# Editing a minibinder against peptidoglycan-N-acetylglucosamine deacetylase

The target is a peptidoglycan-N-acetylglucosamine deacetylase from Bacilli.

Target sequence: MKKWILPTLLMLLLTACGDTPENDGKALEEKNASNEENHSNKDKNNGEVPASTNGETPDDTEETDEGQEEQEEPGKGEEDEEVASPDENTSVTPQYIVNPGNYSIEPIQDAISEVVLLTIDDAPDRYALEMAKTLQELNVKAIFFVNGHFIETEEEKAVLKKIYDMGFPIGNHTMSHKSLDNIPEDKQYEEIMELNERIEEITGEKPRFFRAPFGANTDYVRELVKEEGMILMNWTYGYDWEAEYREPEALKEIMINSDQLRNGANLLMHDREWTNEALPGIVKGLQEKGYQIVDPDLIGAEEEVTTSE

Starting binder: DESEEDDDELEAEFEELFRQMKQAEKDGDDEARYKIYQEILFLLNENDGSEKAQELRQRLRKFI

A model of the two together, with the target as the first chain:
Amino acid sequence: MKKWILPTLLMLLLTACGDTPENDGKALEEKNASNEENHSNKDKNNGEVPASTNGETPDDTEETDEGQEEQEEPGKGEEDEEVASPDENTSVTPQYIVNPGNYSIEPIQDAISEVVLLTIDDAPDRYALEMAKTLQELNVKAIFFVNGHFIETEEEKAVLKKIYDMGFPIGNHTMSHKSLDNIPEDKQYEEIMELNERIEEITGEKPRFFRAPFGANTDYVRELVKEEGMILMNWTYGYDWEAEYREPEALKEIMINSDQLRNGANLLMHDREWTNEALPGIVKGLQEKGYQIVDPDLIGAEEEVTTSE
Amino acid sequence: DESEEDDDELEAEFEELFRQMKQAEKDGDDEARYKIYQEILFLLNENDGSEKAQELRQRLRKFI
Repeated sequence: MKKWILPTLLMLLLTACGDTPENDGKALEEKNASNEENHSNKDKNNGEVPASTNGETPDDTEETDEGQEEQEEPGKGEEDEEVASPDENTSVTPQYIVNPGNYSIEPIQDAISEVVLLTIDDAPDRYALEMAKTLQELNVKAIFFVNGHFIETEEEKAVLKKIYDMGFPIGNHTMSHKSLDNIPEDKQYEEIMELNERIEEITGEKPRFFRAPFGANTDYVRELVKEEGMILMNWTYGYDWEAEYREPEALKEIMINSDQLRNGANLLMHDREWTNEALPGIVKGLQEKGYQIVDPDLIGAEEEVTTSE
Repeated sequence: DESEEDDDELEAEFEELFRQMKQAEKDGDDEARYKIYQEILFLLNENDGSEKAQELRQRLRKFI
């Protein structure tokens, strides 16, 4: 009955070969060819070092915040204890787990099932802070999965700190975003553990969540993540990397109308301009369909779940 | 008997997508890898409840 999938997928591969017109002969070749010759010419550096005159413009990303956002520099109060005002009746018991077979968010016991999880990979690049502000205004949460190469400078680290201080959980997306199954286990360890240390130095808290680049996990990584007490996840659907959905309205429509949308959907998004622009409509559209945005703090590890009879 | 034919078709479709995903990894084509991986997830989701789909999920997780 559901055999139509095969024909649909089959159409993809072939025509691309086509006879891509001559457009290839113009731009791409030039770009690639001109930059690699110098690999082998280090020998000429013998004593004739030209002056290091750099005509290149400094990168003038001068979004130097004319805003005074730094005004909310962490006061003494945050160090004390960001006690979320622990009522004696407040429970921190997990209400959800991540299904290890399909990565959906499953309720435990009496938790509602009509939820979705928002996740944002490759943060913080250009739009993550704006996305966090949007989510905060909408009073919903998401996991920001952070790459180490986006938190190297003090300014970049400050962006992560701001996102964390706004109440957003931080996940580990490896130091350099390499495919983990293509590197040795000791490098898999370094990619994860060095980032955990850097995130903890910035935020004061180890990440609770992990997502591998490209979803490419290994047995070693699964065990390491478990030993570190992190919750590993991939996703149930996402679209913002597909060419036809790199437009805000199209992205919004497919994210709220996908055939894959169902209880516990685990949504993959990225730190991208069109995703940032679509985000308010995505959240509101999902809520209008009856879904609550799950608070990632309510997601626990599988081993914390007890089956009651 | 129709469920056996469905399982054979499911497995054949999975094997082709899986092969393409592995090729995309070798080629360093990240967008293709995301797209094909998700196509595999959609395929398996639409066949939830099948023992074959559960078996194929385990194969996928051992690789990725």

Every structure and every effect on binding described here comes from computation, not experiment.

## 1. E46K

What does reversing a charge in binder helix 2 do?

Result: E46K is predicted to strengthen binding, and this mutant becomes the reference. Glu46 only grazes target Gln260 and Lys46 has no lasting partner, so the benefit may be indirect. The binder shifts: its Lys22 gains a salt bridge to target Asp181, and its Tyr34 trades a hydrogen bond with target His270 for one with the Phe214 backbone.

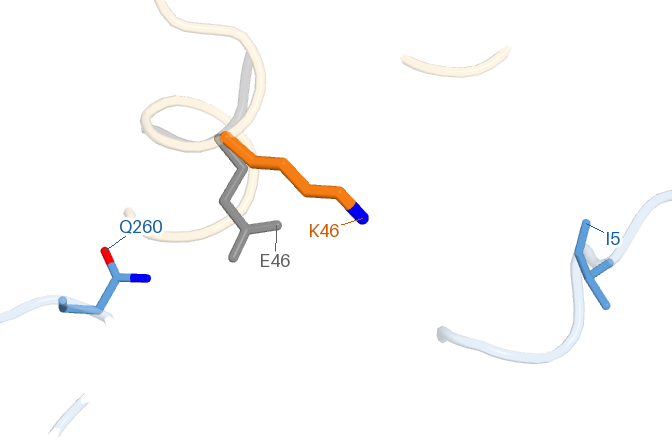
E46K near target Ile5 and Gln260, with the old side chain gray, the new one orange and target residues blue. Only one of the repeated predictions is pictured each time, with dashes for its possible hydrogen bonds; the text counts only contacts that most of the models share.

## 2. A32F+F42R

What if helix 2 gains one phenylalanine and swaps another for arginine?

Result: A large predicted loss. In the reference, binder Phe42 rests against target Tyr237, Tyr239 and Gln260, while binder Ala32 has no stable contact. The mutant cannot be placed reliably; lost aromatic packing or added bulk at position 32 could be responsible.

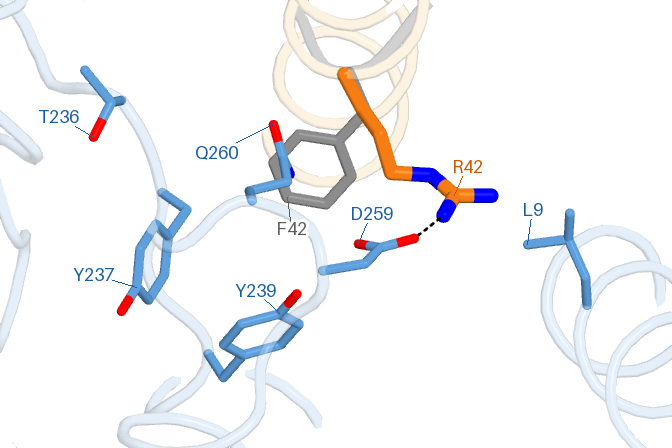
F42R beside target Tyr237, Tyr239 and Gln260.

## 3. Q38G+K62M

How do glycine in helix 2 and methionine in helix 3 fare?

Result: The pair is predicted to weaken binding greatly. Binder Gln38 lies against target Tyr237 and Trp241 and hydrogen-bonds to the Gly238 backbone, whereas binder Lys62 just brushes target Asn217. Glycine removes an engaged side chain and tends to loosen helices, making it the likelier cause.

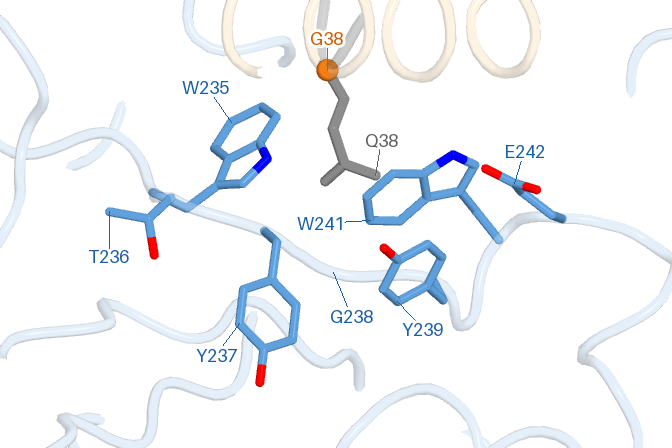
Q38G overlaid on the reference pose, near target Tyr237, Gly238 and Trp241.

## 4. I36L+Q38N+F42R+I64Q

What comes of three edits in helix 2 and one at the C-terminus?

Result: A predicted gain, and all four edits enter the reference. In a shifted pose, binder Arg42 keeps phenylalanine's packing with target Tyr239 and Gln260, adding a salt bridge to Glu242 and a hydrogen bond to the Gly238 backbone. The binder's shorter Asn38 bonds to target Trp235 instead of Gly238. Binder Gln64 adds hydrogen bonds to the backbone of target Phe214 and Gly215, while position 36 stays unengaged.

No single edit can take the credit, and the contrast with mutant 2 shows that F42R must be read together with its companions.

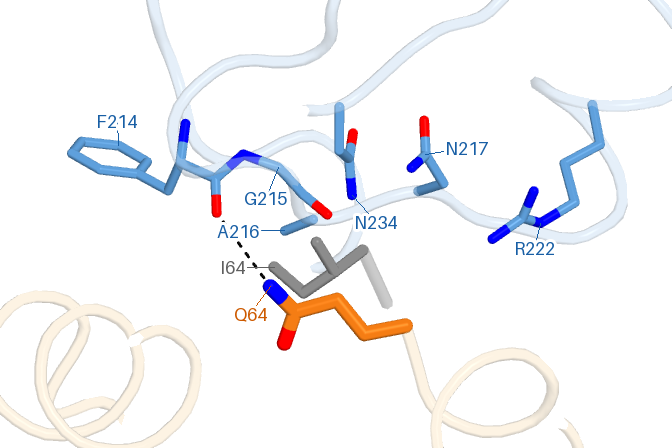
I64Q among target Phe214, Gly215, Ala216 and Asn217.

## 5. Q20T+E31R+Y34R+R42W

What happens with threonine in helix 1, and two new arginines and a tryptophan in helix 2?

Result: This combination is predicted to be severely damaging. Binder Tyr34 loses the ring that nestles against target Phe214, Trp235 and Trp241, and binder Trp42 cannot form arginine's salt bridge with target Glu242. These edits probably outweigh those at binder Gln20 and Glu31, which lack steady partners.

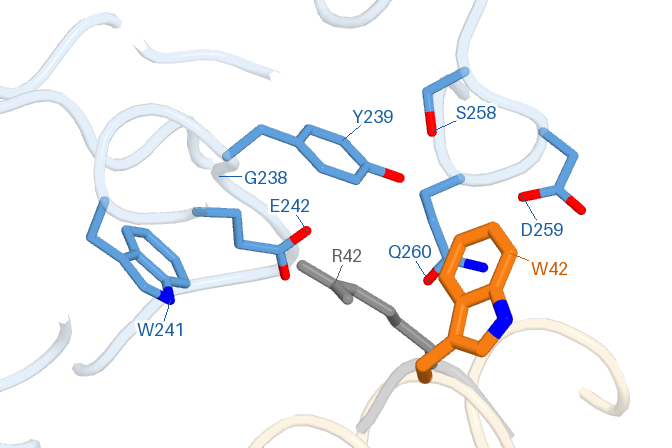
R42W superimposed on the reference pose, near target Tyr239, Glu242 and Gln260.

## 6. N38V

What does valine alone do at binder position 38?

Result: Predicted binding weakens sharply, and no reliable pose emerges. Binder Asn38 hydrogen-bonds to target Trp235 and leans on Trp241. Valine is similar in size, but its side chain cannot hydrogen-bond and its branching suits helices poorly; either could explain the loss.

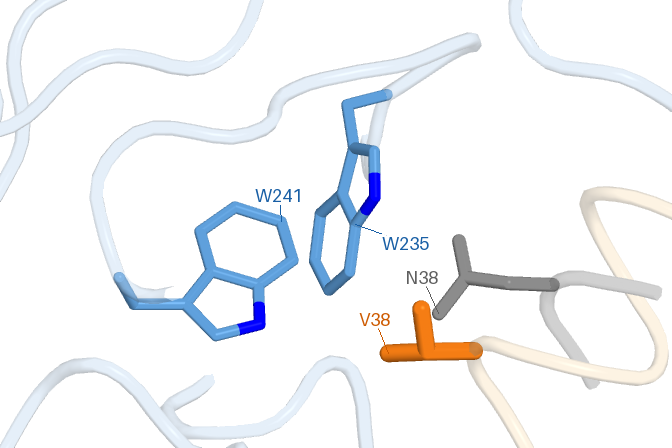
N38V next to target Trp235 and Trp241.

## 7. D30E+A32Q+R42Q+R61L

What if two binder arginines become neutral while two early helix 2 side chains lengthen?

Result: The predicted loss is large. Binder Gln42 lacks the charge to pair with target Glu242. Binder Leu61 removes a positive charge near target Arg222, but also arginine's hydrogen bond to the target Pro100 backbone. D30E may disturb a bond to target Asn182 as well, so the cause stays unresolved.

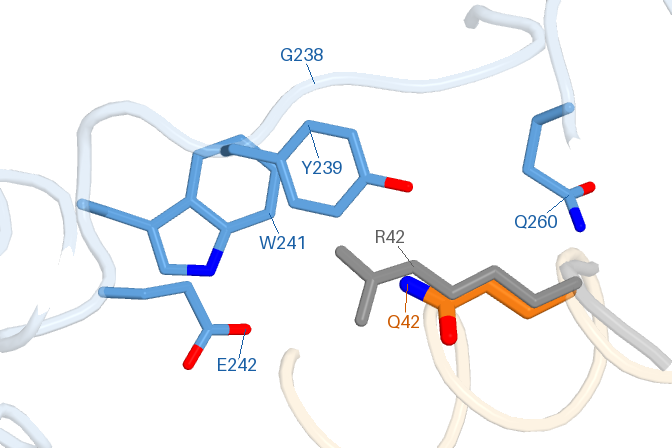
R42Q with target Gly238, Tyr239, Glu242 and Gln260.

## 8. Q23N+N38L+R57E+Q64L

How does the binder respond to one edit in each helix and another at its end?

Result: Together they are predicted to be highly damaging. Leucine cannot reproduce the side-chain hydrogen bonds from binder Asn38 to target Trp235, or from binder Gln64 to the target backbone. R57E also reverses a charge beside target Asn102. The outcome echoes N38V, though it does not isolate position 38.

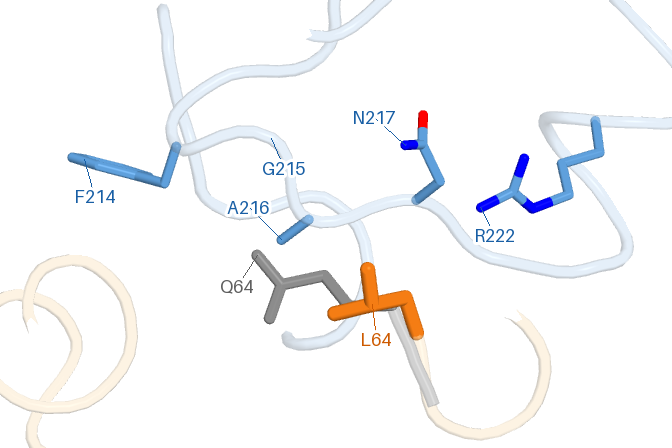
Q64L laid over the reference pose, near target Phe214, Gly215 and Ala216.

## 9. R42Y+N45D

What do tyrosine and aspartate do a turn apart in helix 2?

Result: Binding is predicted to be far weaker. Binder Asn45 hydrogen-bonds to target Gln260 and the Thr236 backbone, and aspartate lacks its donor group. With binder Arg42 also gone, this stretch turns more negative near target Glu242 and Asp259, which plausibly repel it.

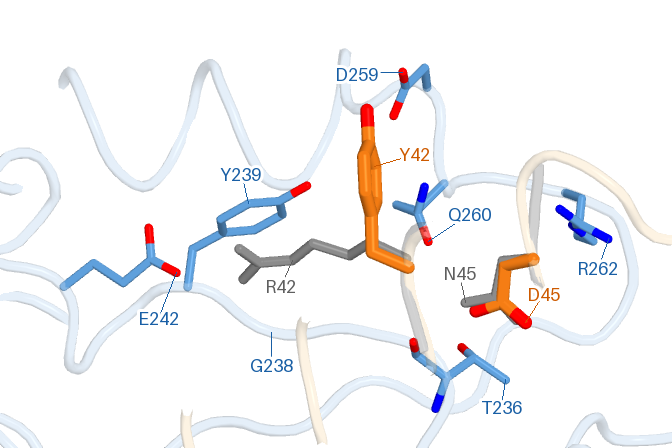
R42Y+N45D near target Thr236, Glu242, Asp259 and Gln260.

## 10. D30N+Y34K+Y37F+R57Q

What follows when both helix 2 tyrosines change and two charged residues become amides?

Result: A steep predicted loss. Binder Lys34 puts a charge where a ring meets the target's aromatic cluster. Binder Phe37 keeps a ring for target Trp235 but lacks the hydroxyl to bond with Asn234. Both are plausible causes, inseparable here from the other two edits.

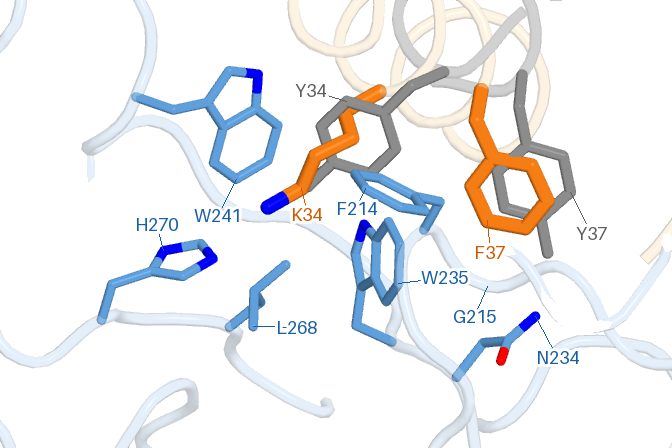
Y34K+Y37F by target Phe214, Asn234, Trp235 and Trp241.

## 11. E25Q+E31M

What is the effect of neutralizing a glutamate in each of helices 1 and 2?

Result: The edits are predicted to be advantageous, and both join the reference. Neither glutamate has a steady partner, whereas binder Met31 packs against target Asp19 and binder Gln25 skims target Asp181. Shedding negative charge near these aspartates may help. Binder Asp30 also regains packing with target Phe214, while binder Gln64 loses its bond to that residue.

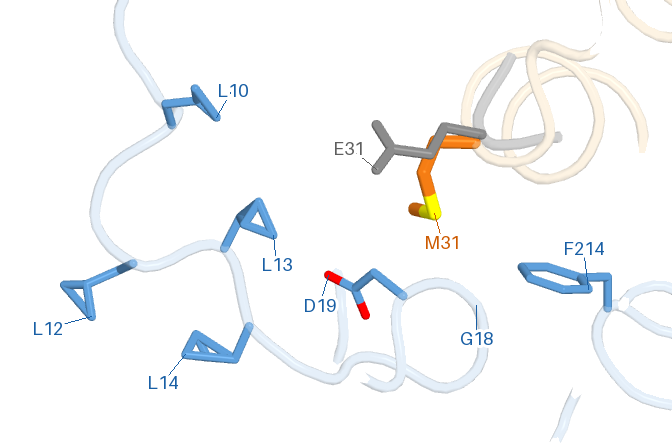
E31M near target Gly18, Asp19 and Phe214.

## 12. M31L+R33K+Y34S+L41I

How do three conservative swaps and a serine fare in helix 2?

Result: They are predicted to weaken binding drastically. Binder Ser34 is probably too small to fill tyrosine's place against target Phe214, Trp235 and Trp241. However, binder positions 31, 33 and 41 contact target Asp19, Asp181 and Trp235, respectively, and may share the blame.

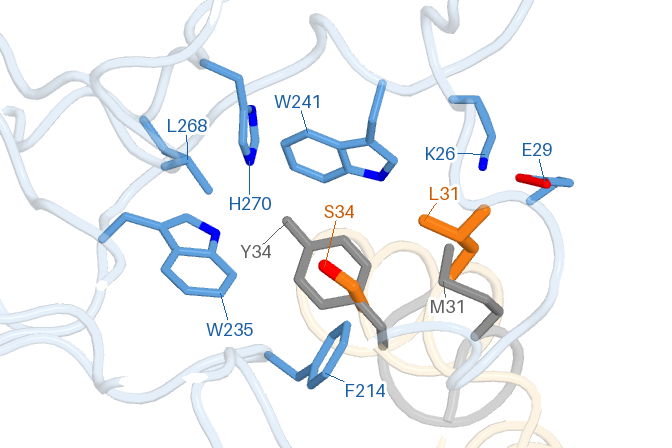
M31L+Y34S with target Phe214, Trp235 and Trp241.

## 13. R33K

What does this helix 2 edit do by itself?

Result: A predicted loss, milder than that of mutant 12. Binder Lys33 retains the salt bridge to target Asp181, though the pose moves. The contacts offer no clear explanation; arginine's longer reach and broader charged group may fit better.

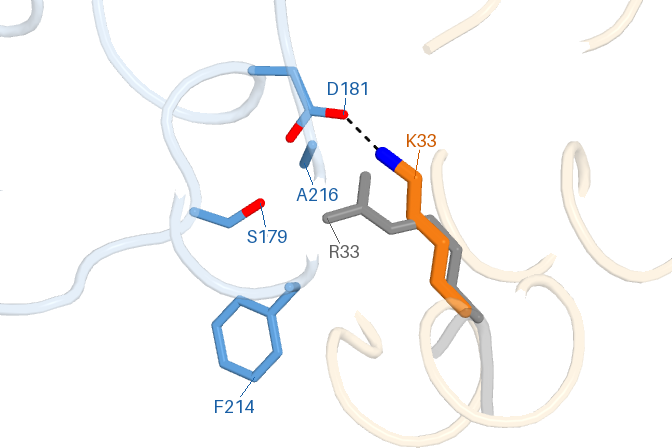
R33K near target Ser179 and Asp181.

## 14. K35E

Does reversing the charge at position 35 in helix 2 matter?

Result: K35E is predicted to be tolerated, but is not carried forward. Binder Lys35 has no persistent contact, while Glu35 sits near the like-charged target Glu242. The pose adjusts, and renewed contacts from binder Gln64 to target Phe214 and Gly215 may offset any repulsion.

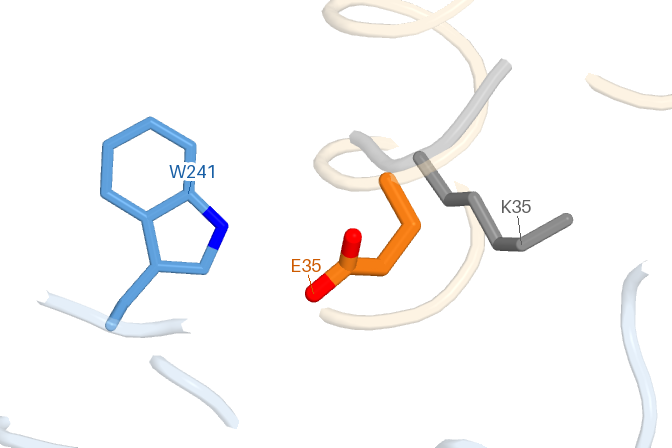
K35E with target Trp241.

## 15. Q23F

What does an aromatic ring do at position 23 in helix 1?

Result: Predicted binding is essentially unchanged, and the reference stands. Neither glutamine nor phenylalanine steadily engages the target here, so the ring presumably has nothing to grip.

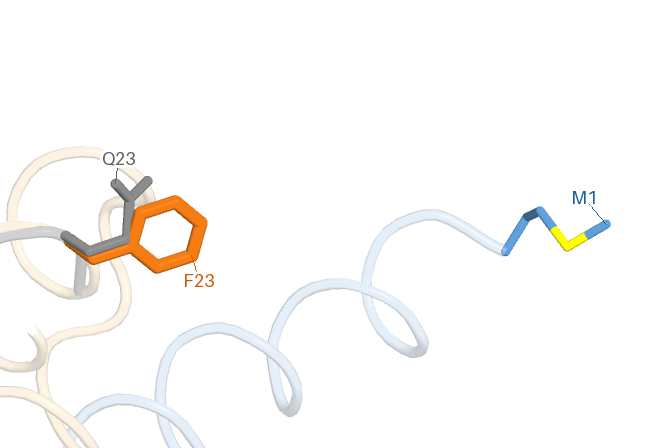
Q23F with target Met1.

## What does this target want from a binder?

The best design is mutant 11, which carries E25Q+E31M+I36L+Q38N+F42R+E46K+I64Q and is predicted to bind far more strongly than the start.

Final binder: DESEEDDDELEAEFEELFRQMKQAQKDGDDMARYKLYNEILRLLNKNDGSEKAQELRQRLRKFQ

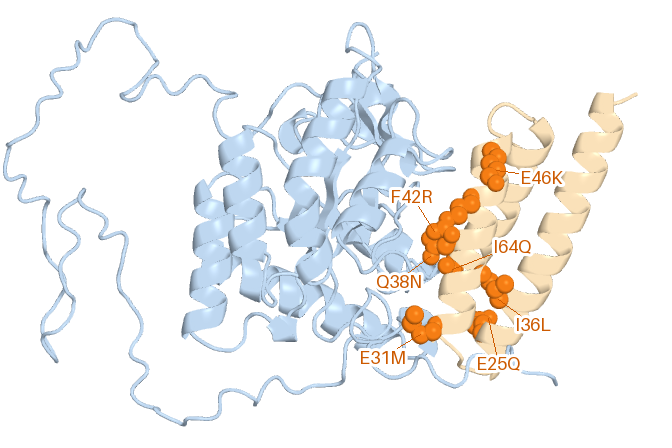
The final complex, with the target pale blue, the binder pale orange and side chains changed from the start as orange spheres.

The predictions favor an interface built on binder helix 2. Its Tyr34, Tyr37 and Leu41 supply rings and nonpolar surface around target Trp235, with Tyr34 also reaching target Phe214 and Trp241. Binder position 38 favors a hydrogen-bonding amide, and binder Asn45 and Gln64 use amides to bond to the target backbone.

Around this core, the modelled interface pairs binder Arg33, Arg42 and Lys46 with target Asp181, Glu242 and Asp259, respectively, and arginine is preferred to lysine at 33. Neutral side chains at binder positions 25 and 31 are favored as a pair, while 23 and 35 tolerate the single edits tried.

The clearest edit to avoid is N38V. The predictions also disfavor replacing binder Tyr34 with small or charged residues, removing the charge of Arg42, or losing the amides at 45 and 64, although that evidence comes only from combined edits.